# An antibody Fv against RNA polymerase subunit Rpo11

The antibody covers a patch of DNA-directed RNA polymerase subunit Rpo11 formed mainly by a helix, the loop after it and a strand. Hydrophobic, polar and charged side chains share this surface.

Target sequence: MRIIENKENRVVFETEETQTLLNLLVDRLWNEKGIKKVAYGSKHPFLEKMQLLVEGKNIKKSIEKACDSIIKDCNELLKKI

Starting Fv: VH: EVQLQQSGPELVKPGASVKMSCKASGYTENFKLAHWVKQKPGQGLEWIGYIILYDGEAKYNEKFKGKATLTSDKSSSTAYMELSSLTSEDSAVYYCARQYVFDYWGQGTLVTVSA VL: DIVMTQSPATLSVTPGDRVSLSCRASQSIGQILHWYRQKSHESPRLLIKYASTSMSGIPSRFSGSGSGSDFTLSINSVEPEDVGVYYCQNNYNMRFTFGSGTKLEIK

Predicted structure:
Amino acid sequence: MRIIENKENRVVFETEETQTLLNLLVDRLWNEKGIKKVAYGSKHPFLEKMQLLVEGKNIKKSIEKACDSIIKDCNELLKKI
Amino acid sequence: EVQLQQSGPELVKPGASVKMSCKASGYTENFKLAHWVKQKPGQGLEWIGYIILYDGEAKYNEKFKGKATLTSDKSSSTAYMELSSLTSEDSAVYYCARQYVFDYWGQGTLVTVSA
Amino acid sequence: DIVMTQSPATLSVTPGDRVSLSCRASQSIGQILHWYRQKSHESPRLLIKYASTSMSGIPSRFSGSGSGSDFTLSINSVEPEDVGVYYCQNNYNMRFTFGSGTKLEIK
Repeated sequence: MRIIENKENRVVFETEETQTLLNLLVDRLWNEKGIKKVAYGSKHPFLEKMQLLVEGKNIKKSIEKACDSIIKDCNELLKKI
Repeated sequence: EVQLQQSGPELVKPGASVKMSCKASGYTENFKLAHWVKQKPGQGLEWIGYIILYDGEAKYNEKFKGKATLTSDKSSSTAYMELSSLTSEDSAVYYCARQYVFDYWGQGTLVTVSA
Repeated sequence: DIVMTQSPATLSVTPGDRVSLSCRASQSIGQILHWYRQKSHESPRLLIKYASTSMSGIPSRFSGSGSGSDFTLSINSVEPEDVGVYYCQNNYNMRFTFGSGTKLEIK
């Protein structure tokens, strides 16, 4: 995952992650305090790269929290195997 | 927890317009992305579109472009939908729902288009 | 555009039966599939998100499974209160599409 725009209240990432992971992240980010807008899409569908847009405040911390939450859910699943 | 209250039922004539509302109460900070969903009597659910309350950006199902117009007032935590050039095909219950996965829904607004 | 096909259209059962409701997407959508139940004269209620994650307060008899293009909602012992129409829905590419619904009835 790579940053292609980084402004005070707006960050755009480029990623090759699956749409399932992006949807999990987008869903959690919409529920984060300070986040105002979240979207993803592709400018080049045949290149398998997606862009993730996040607008709001405390974007880095919100993304960290969302990622940690996803990792925690995966770790809980691993404990059951 | 957020609660979504929709405006009351509407009985309207063909060719008219109707505007309905969806107002959040309780934890209104979690009403950021509002969806509208149509359900004709005895039929399934159709997604109309969403609006982002922060900046008023709306996205529409192509089927509803030109029929539905979404607006919002973030200061009152209210989303609006206007339906234009009404026909009998527009008679339905219209729901609002919030966020990326529709975990909270309004009670629905019944629109009846009668000659 | 992703078409969501639900089957059967109507399912008539006896309380205590184990049932499975099918939802098929016209292309792979990963696990980006959600299930709702709508009781008569009520708003829809989210039961399961992302194929298999149950929402808080949903009875344990409900479970979801599947990935890619084939998904199942299972009720391992149907109760009379489970009557209603069940919809699957995806939001792949931020496009929100519902299936046609499966009506669950008690005989």

All structures and binding effects described here are computed, not measured. Numbering runs sequentially along each chain rather than by an antibody scheme. Each design is built from and compared with the incumbent, the best so far.

## Heavy-chain Ile52Arg / light-chain Tyr50Trp

Heavy-chain Ile52 rests against target Trp30 and Lys37. Light-chain Tyr50 contacts target Leu24 and hydrogen-bonds to Asn23 and Asp27. What do larger side chains do here?

Result: The modelled interface deteriorates sharply, and no reliable pose emerges. Charge repulsion near target Lys37 or crowding by tryptophan could be responsible.

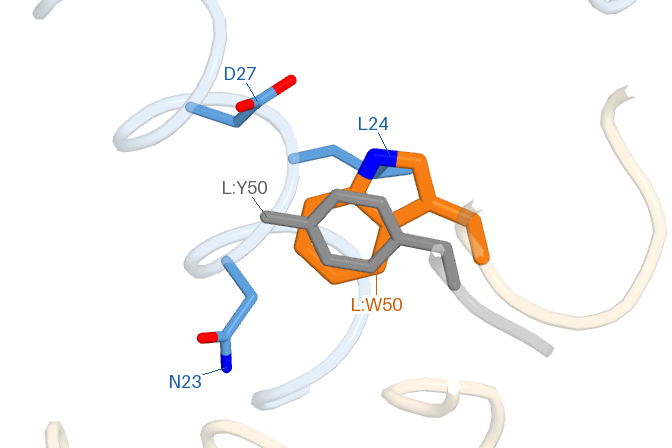
Light-chain Tyr50Trp is shown with the old side chain gray, the new one orange, and target Asn23, Leu24 and Asp27 blue. Each close-up shows one of several predicted models, with close polar atoms joined by dashes; the text follows the consensus of the predictions, so the two can differ.

## Light-chain Tyr50Leu/Asn93Asp

Leucine replaces the same tyrosine, while aspartate replaces an asparagine hydrogen-bonded to target Gln19 and Tyr40. How does the complex respond?

Result: The pair is predicted to weaken binding. Leucine reaches only target Leu24, and aspartate keeps only its backbone bond to Tyr40. The lost hydrogen bonds are a likely cause.

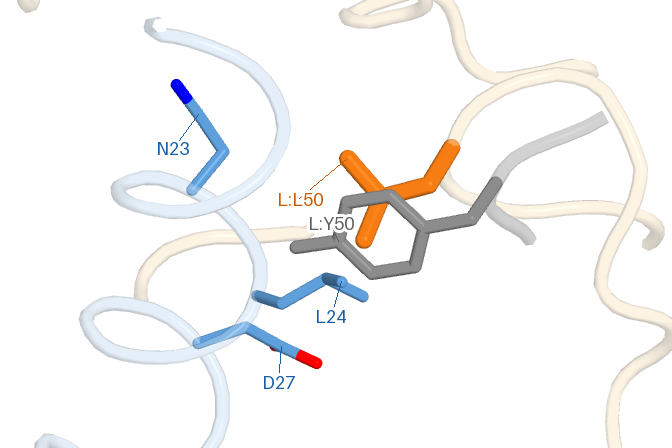
Light-chain Tyr50Leu appears with target Asn23, Leu24 and Asp27.

## Heavy-chain Glu57Lys / light-chain Ile32Phe

The glutamate forms a salt bridge with target Lys37, and the isoleucine nestles against target Gln19, Thr20 and Asn23. What follows from reversing a charge and adding a ring?

Result: The predicted effect is strongly negative. The salt bridge disappears, phenylalanine only grazes target Asn23 and Tyr40, and nearby light-chain backbone bonds are lost. Both charge and shape may contribute.

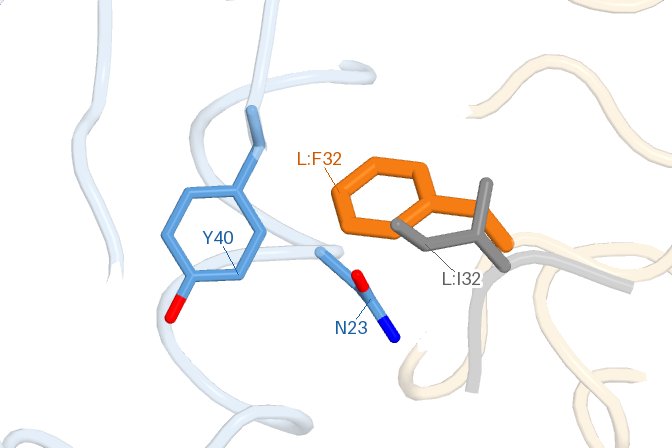
Light-chain Ile32Phe appears with target Asn23 and Tyr40, the old binder overlaid on the new pose.

## Heavy-chain Ile52Val / light-chain Asn91Asp/Tyr92Phe

Valine shortens the isoleucine beside target Trp30 and Lys37. Light-chain Asn91 skims target Asn23 and Tyr40, while light-chain Tyr92 leans on target Gln19. How much do these swaps matter?

Result: They are predicted to destabilize the complex severely, leaving no trustworthy pose to interpret. Burying the new aspartate's charge is one possible cost.

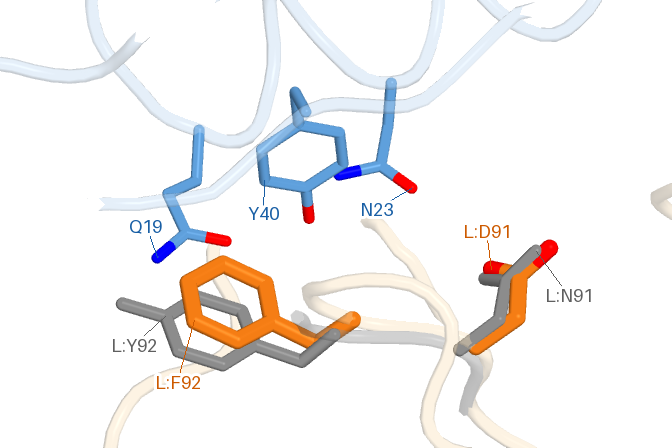
Light-chain Asn91Asp/Tyr92Phe is overlaid on the earlier pose, with target Gln19, Asn23 and Tyr40.

## Heavy-chain Tyr100Phe / light-chain Ser52Leu

The CDR-H3 tyrosine lies along target Asn23, Val26, Asp27 and Trp30, hydrogen-bonding to Asn23. The serine has no lasting contact. What happens without their hydroxyls?

Result: The modelled interface improves, and this design becomes the incumbent. Phenylalanine keeps the ring's packing, while leucine finds no steady partner. The ring may be cheaper to bury without a hydroxyl, though neither swap is isolated.

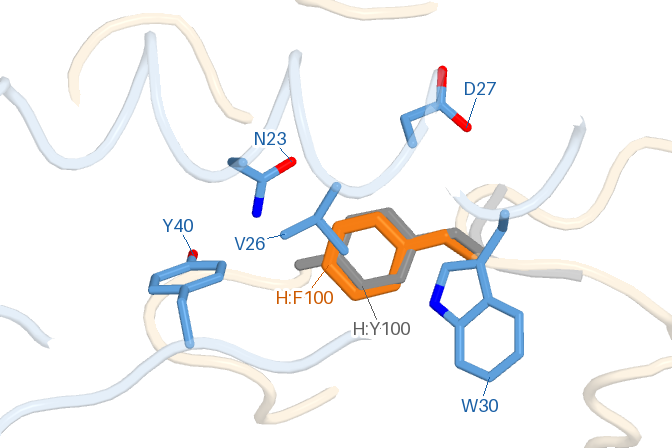
Heavy-chain Tyr100Phe appears with target Asn23, Val26, Asp27, Trp30 and Tyr40.

## Heavy-chain Gln99Ser / light-chain Gly30Glu/Thr53Leu

The glutamine hydrogen-bonds to target Asn31, the glycine brushes target Thr20, and the threonine makes no steady contact. What comes of shortening one and enlarging two?

Result: This design is predicted to strengthen binding, and all three swaps carry forward. Glutamate bonds to target Thr20 and the backbone of Gln19 and Thr20, plausibly capping the helix's start, where exposed amides welcome negative charge. Leucine reaches target Asp73 and Leu77. Serine makes little contact, but heavy-chain Arg98 now bonds to target Asn31. The credit cannot be divided.

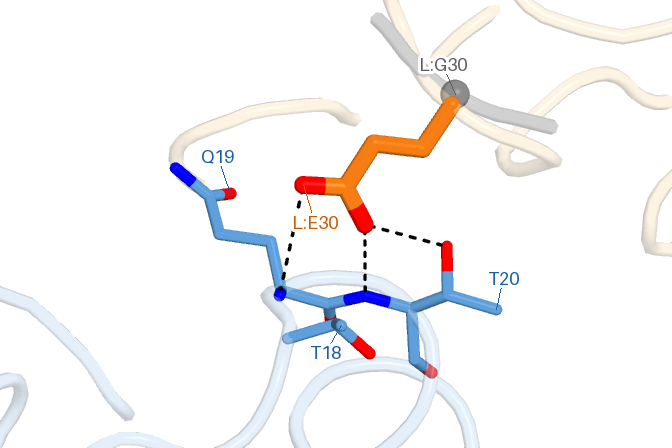
Light-chain Gly30Glu appears with target Thr18, Gln19 and Thr20.

## Heavy-chain Ala58Thr / light-chain Gln31Ser/Leu33Val

Of these residues, only the glutamine engages the target, through packing and a backbone hydrogen bond to Thr20. What does replacing them do?

Result: Predicted binding is essentially unchanged, and the incumbent stays. Serine scarcely reaches target Thr20, while heavy-chain Lys32 regains a bond to target Trp30's backbone. The glutamine seems dispensable.

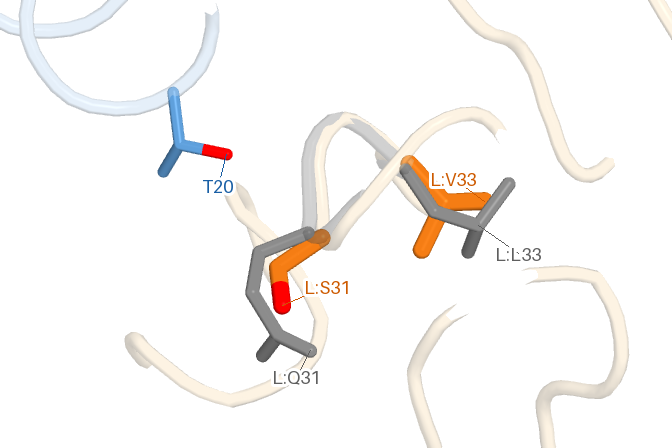
Light-chain Gln31Ser/Leu33Val appears with target Thr20.

## Heavy-chain Ile52Arg / light-chain Asn91Asp/Tyr92Thr

In the incumbent, the asparagine hydrogen-bonds to target Asn23. The isoleucine still meets target Trp30 and Lys37, and the tyrosine target Gln19. How do two new charges and a smaller side chain fare?

Result: They are predicted to impair binding greatly. Arginine sits near target Lys37, which loses its salt bridges to heavy-chain Asp55 and Glu57, suggesting an electrostatic clash. Aspartate and threonine make only glancing contacts, probably adding to the cost.

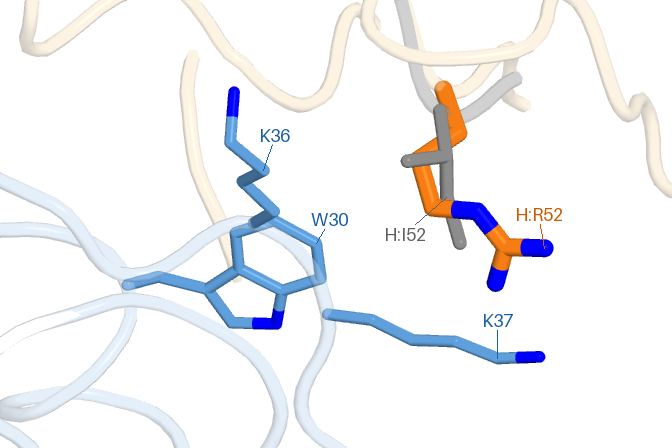
Heavy-chain Ile52Arg appears with target Trp30, Lys36 and Lys37.

## Light-chain Gln31Ser/Leu33Val

The glutamine touches target Thr20, and the leucine has no steady partner. What do these swaps do without heavy-chain Ala58Thr?

Result: The predicted effect is neutral, so the incumbent remains. Contact with target Thr20 fades again, and heavy-chain Ala58Thr apparently makes little difference.

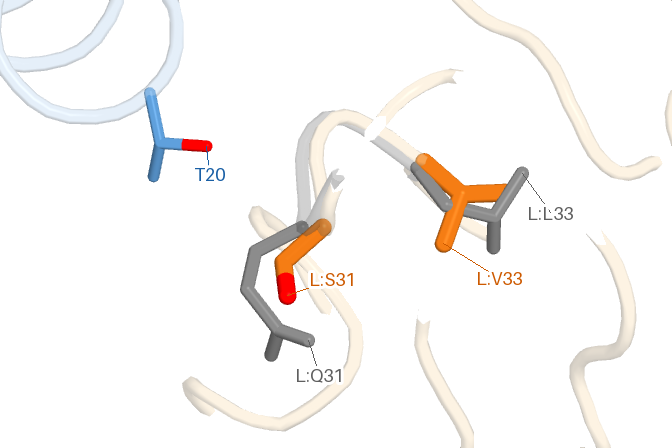
Target Thr20 is drawn with light-chain Gln31Ser/Leu33Val.

## Heavy-chain Leu33Tyr/Ser99Gln / light-chain Leu52Ala

Heavy-chain Leu33 sits against target Trp30, the serine skims target Trp30 and Asn31, and light-chain Leu52 now brushes target Leu77. What does this combination do?

Result: The modelled interface deteriorates despite new hydrogen bonds. Tyrosine bonds to target Trp30 and the Lys36 and Val38 backbone, and glutamine to Asn31; alanine loses contact. However, heavy-chain Lys32 and Ile52 no longer pack against target Trp30, and heavy-chain Arg98 loses its bond. These losses may outweigh the gains.

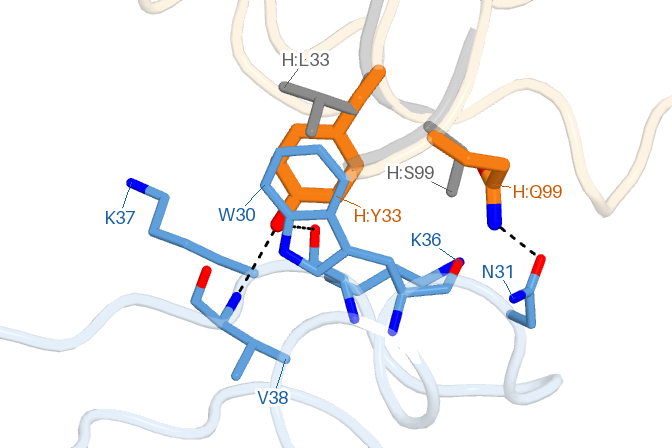
Heavy-chain Leu33Tyr/Ser99Gln appears with target Trp30, Asn31, Lys36, Lys37 and Val38.

## Heavy-chain Tyr54Asn / light-chain Asn91Gln

The tyrosine lies against target Lys36, and light-chain Asn91 bonds to target Asn23. What follows from removing the ring and lengthening the amide?

Result: The pair is predicted to destabilize the complex. Contact with target Lys36 survives, but glutamine loses the bonds to Asn23, and neighboring CDR-L3 residues loosen from target Ala39 and Tyr40. The longer amide may fit poorly.

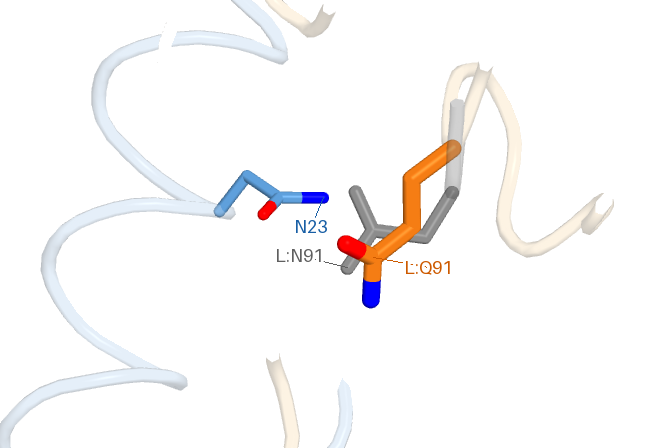
Light-chain Asn91Gln appears with target Asn23.

## Heavy-chain Asp55Gln/Arg98Gln / light-chain Glu30Asn

These charged residues engage target Lys37, Asn31 and the helix's start, respectively. How do neutral amides compare?

Result: The predicted effect is negative. Heavy-chain Gln55 trades the salt bridge for a hydrogen bond to target Glu55, heavy-chain Gln98 loses contact, and light-chain Asn30 bonds to target Thr20 without capping the backbone. Any of these losses could matter.

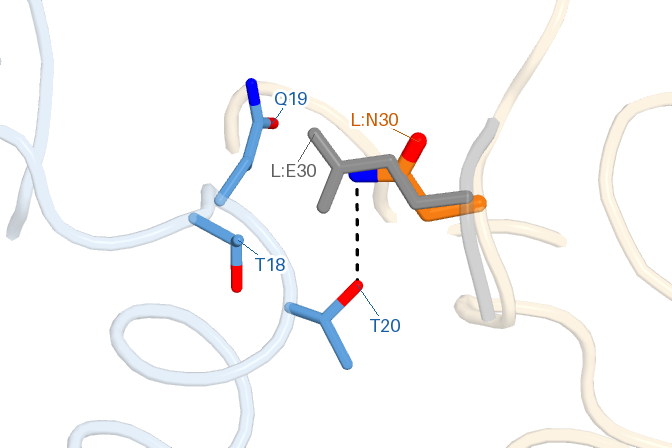
Light-chain Glu30Asn appears with target Thr18, Gln19 and Thr20.

## Heavy-chain Asn30Gly/Val101Thr / light-chain Gln31Leu

The asparagine and valine lightly touch target Asn31 and Asp27, respectively, and the glutamine meets target Thr20. Does redistributing polar groups matter?

Result: The modelled interface holds level, and the incumbent stays. Threonine bonds to target Asp27, perhaps offsetting heavy-chain Arg98's lost bond to target Asn31. Glycine makes no contact. Leucine preserves the packing and backbone bond to target Thr20, neither of which needs a side-chain amide.

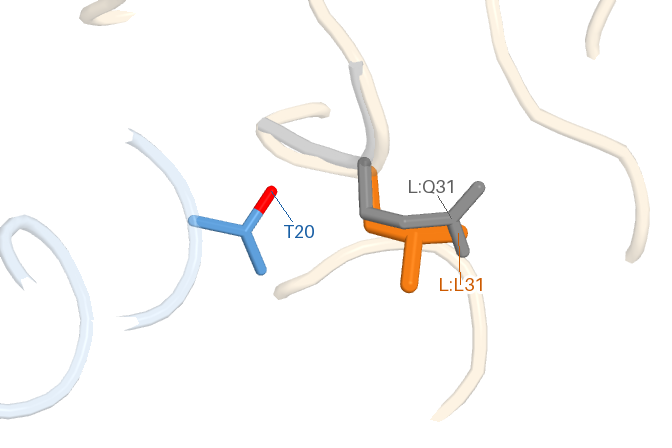
Light-chain Gln31Leu appears with target Thr20.

## Heavy-chain Leu33Phe / light-chain Ile32Leu

The leucine contacts target Trp30, and the isoleucine target Gln19, Thr20 and Asn23. What happens when both stay hydrophobic but change shape?

Result: The swaps are predicted to weaken binding substantially. Both keep their partners, yet heavy-chain Phe100 leaves target Trp30, and light-chain Asn91 and Asn93 lose backbone bonds to target Asn23 and Tyr40. The new shapes may displace their neighbors.

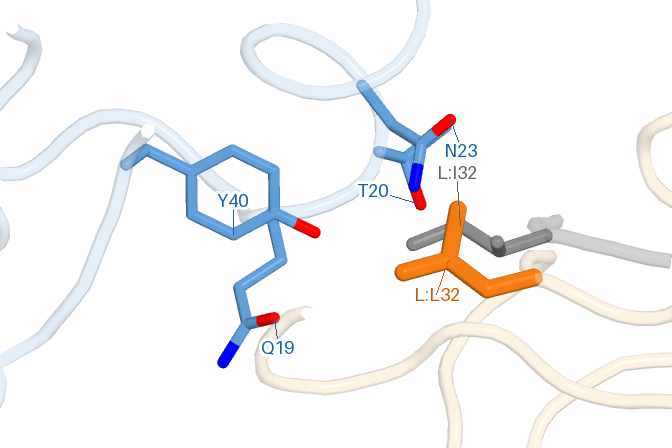
Light-chain Ile32Leu appears with target Gln19, Thr20, Asn23 and Tyr40.

## Heavy-chain Asn30Gly/Phe31Leu

The asparagine grazes target Asn31, and the phenylalanine has no lasting contact. What does trimming CDR-H1 do?

Result: Predicted binding stays about the same, and the incumbent is kept. Neither new residue holds the target. Heavy-chain Glu29 gains contacts with target Lys33 and Gly34, and heavy-chain Lys32 bonds to target Trp30's backbone, without evident benefit.

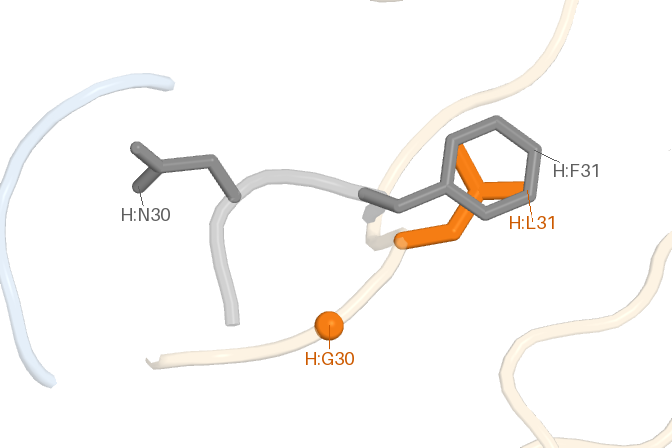
Heavy-chain Asn30Gly/Phe31Leu is shown with the old binder overlaid on the new pose and no target residue near enough to draw.

## What this target wants

The best design combines heavy-chain Gln99Ser/Tyr100Phe with light-chain Gly30Glu/Ser52Leu/Thr53Leu. Together these are predicted to improve binding greatly over the start, with a confidently modelled interface.

Final Fv: VH: EVQLQQSGPELVKPGASVKMSCKASGYTENFKLAHWVKQKPGQGLEWIGYIILYDGEAKYNEKFKGKATLTSDKSSSTAYMELSSLTSEDSAVYYCARSFVFDYWGQGTLVTVSA VL: DIVMTQSPATLSVTPGDRVSLSCRASQSIEQILHWYRQKSHESPRLLIKYALLSMSGIPSRFSGSGSGSDFTLSINSVEPEDVGVYYCQNNYNMRFTFGSGTKLEIK

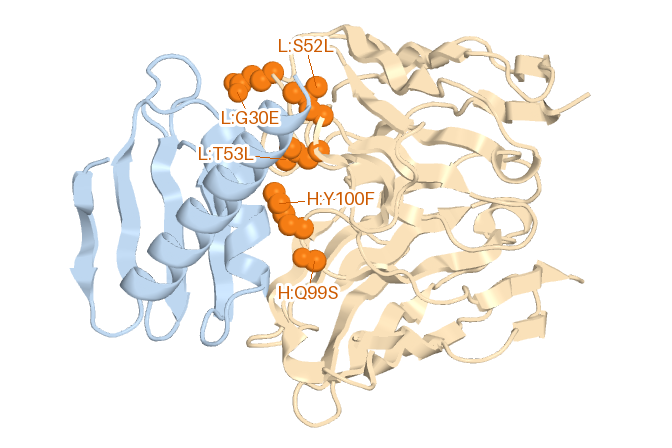
The final complex shows the target pale blue, the binder pale orange and the changed side chains as orange spheres.

The predictions favor closely fitted hydrophobic side chains: heavy-chain Leu33, Ile52 and Phe100 around target Trp30, light-chain Ile32 against the helix, and light-chain Leu53 near target Leu77. They also favor acids at heavy-chain 55 and 57 facing target Lys37, glutamate at light-chain 30 by the helix's start, and hydrogen bonds from light-chain Tyr50, Asn91 and Asn93. Light-chain 31 and 33 and heavy-chain 30 and 31 tolerate the swaps tried.

Because swaps come in groups, individual blame remains uncertain. Still, the predictions disfavor positive charge near target Lys37, aromatic bulk at heavy-chain 33, reshaping light-chain Ile32, and replacing light-chain Tyr50 or Asn91.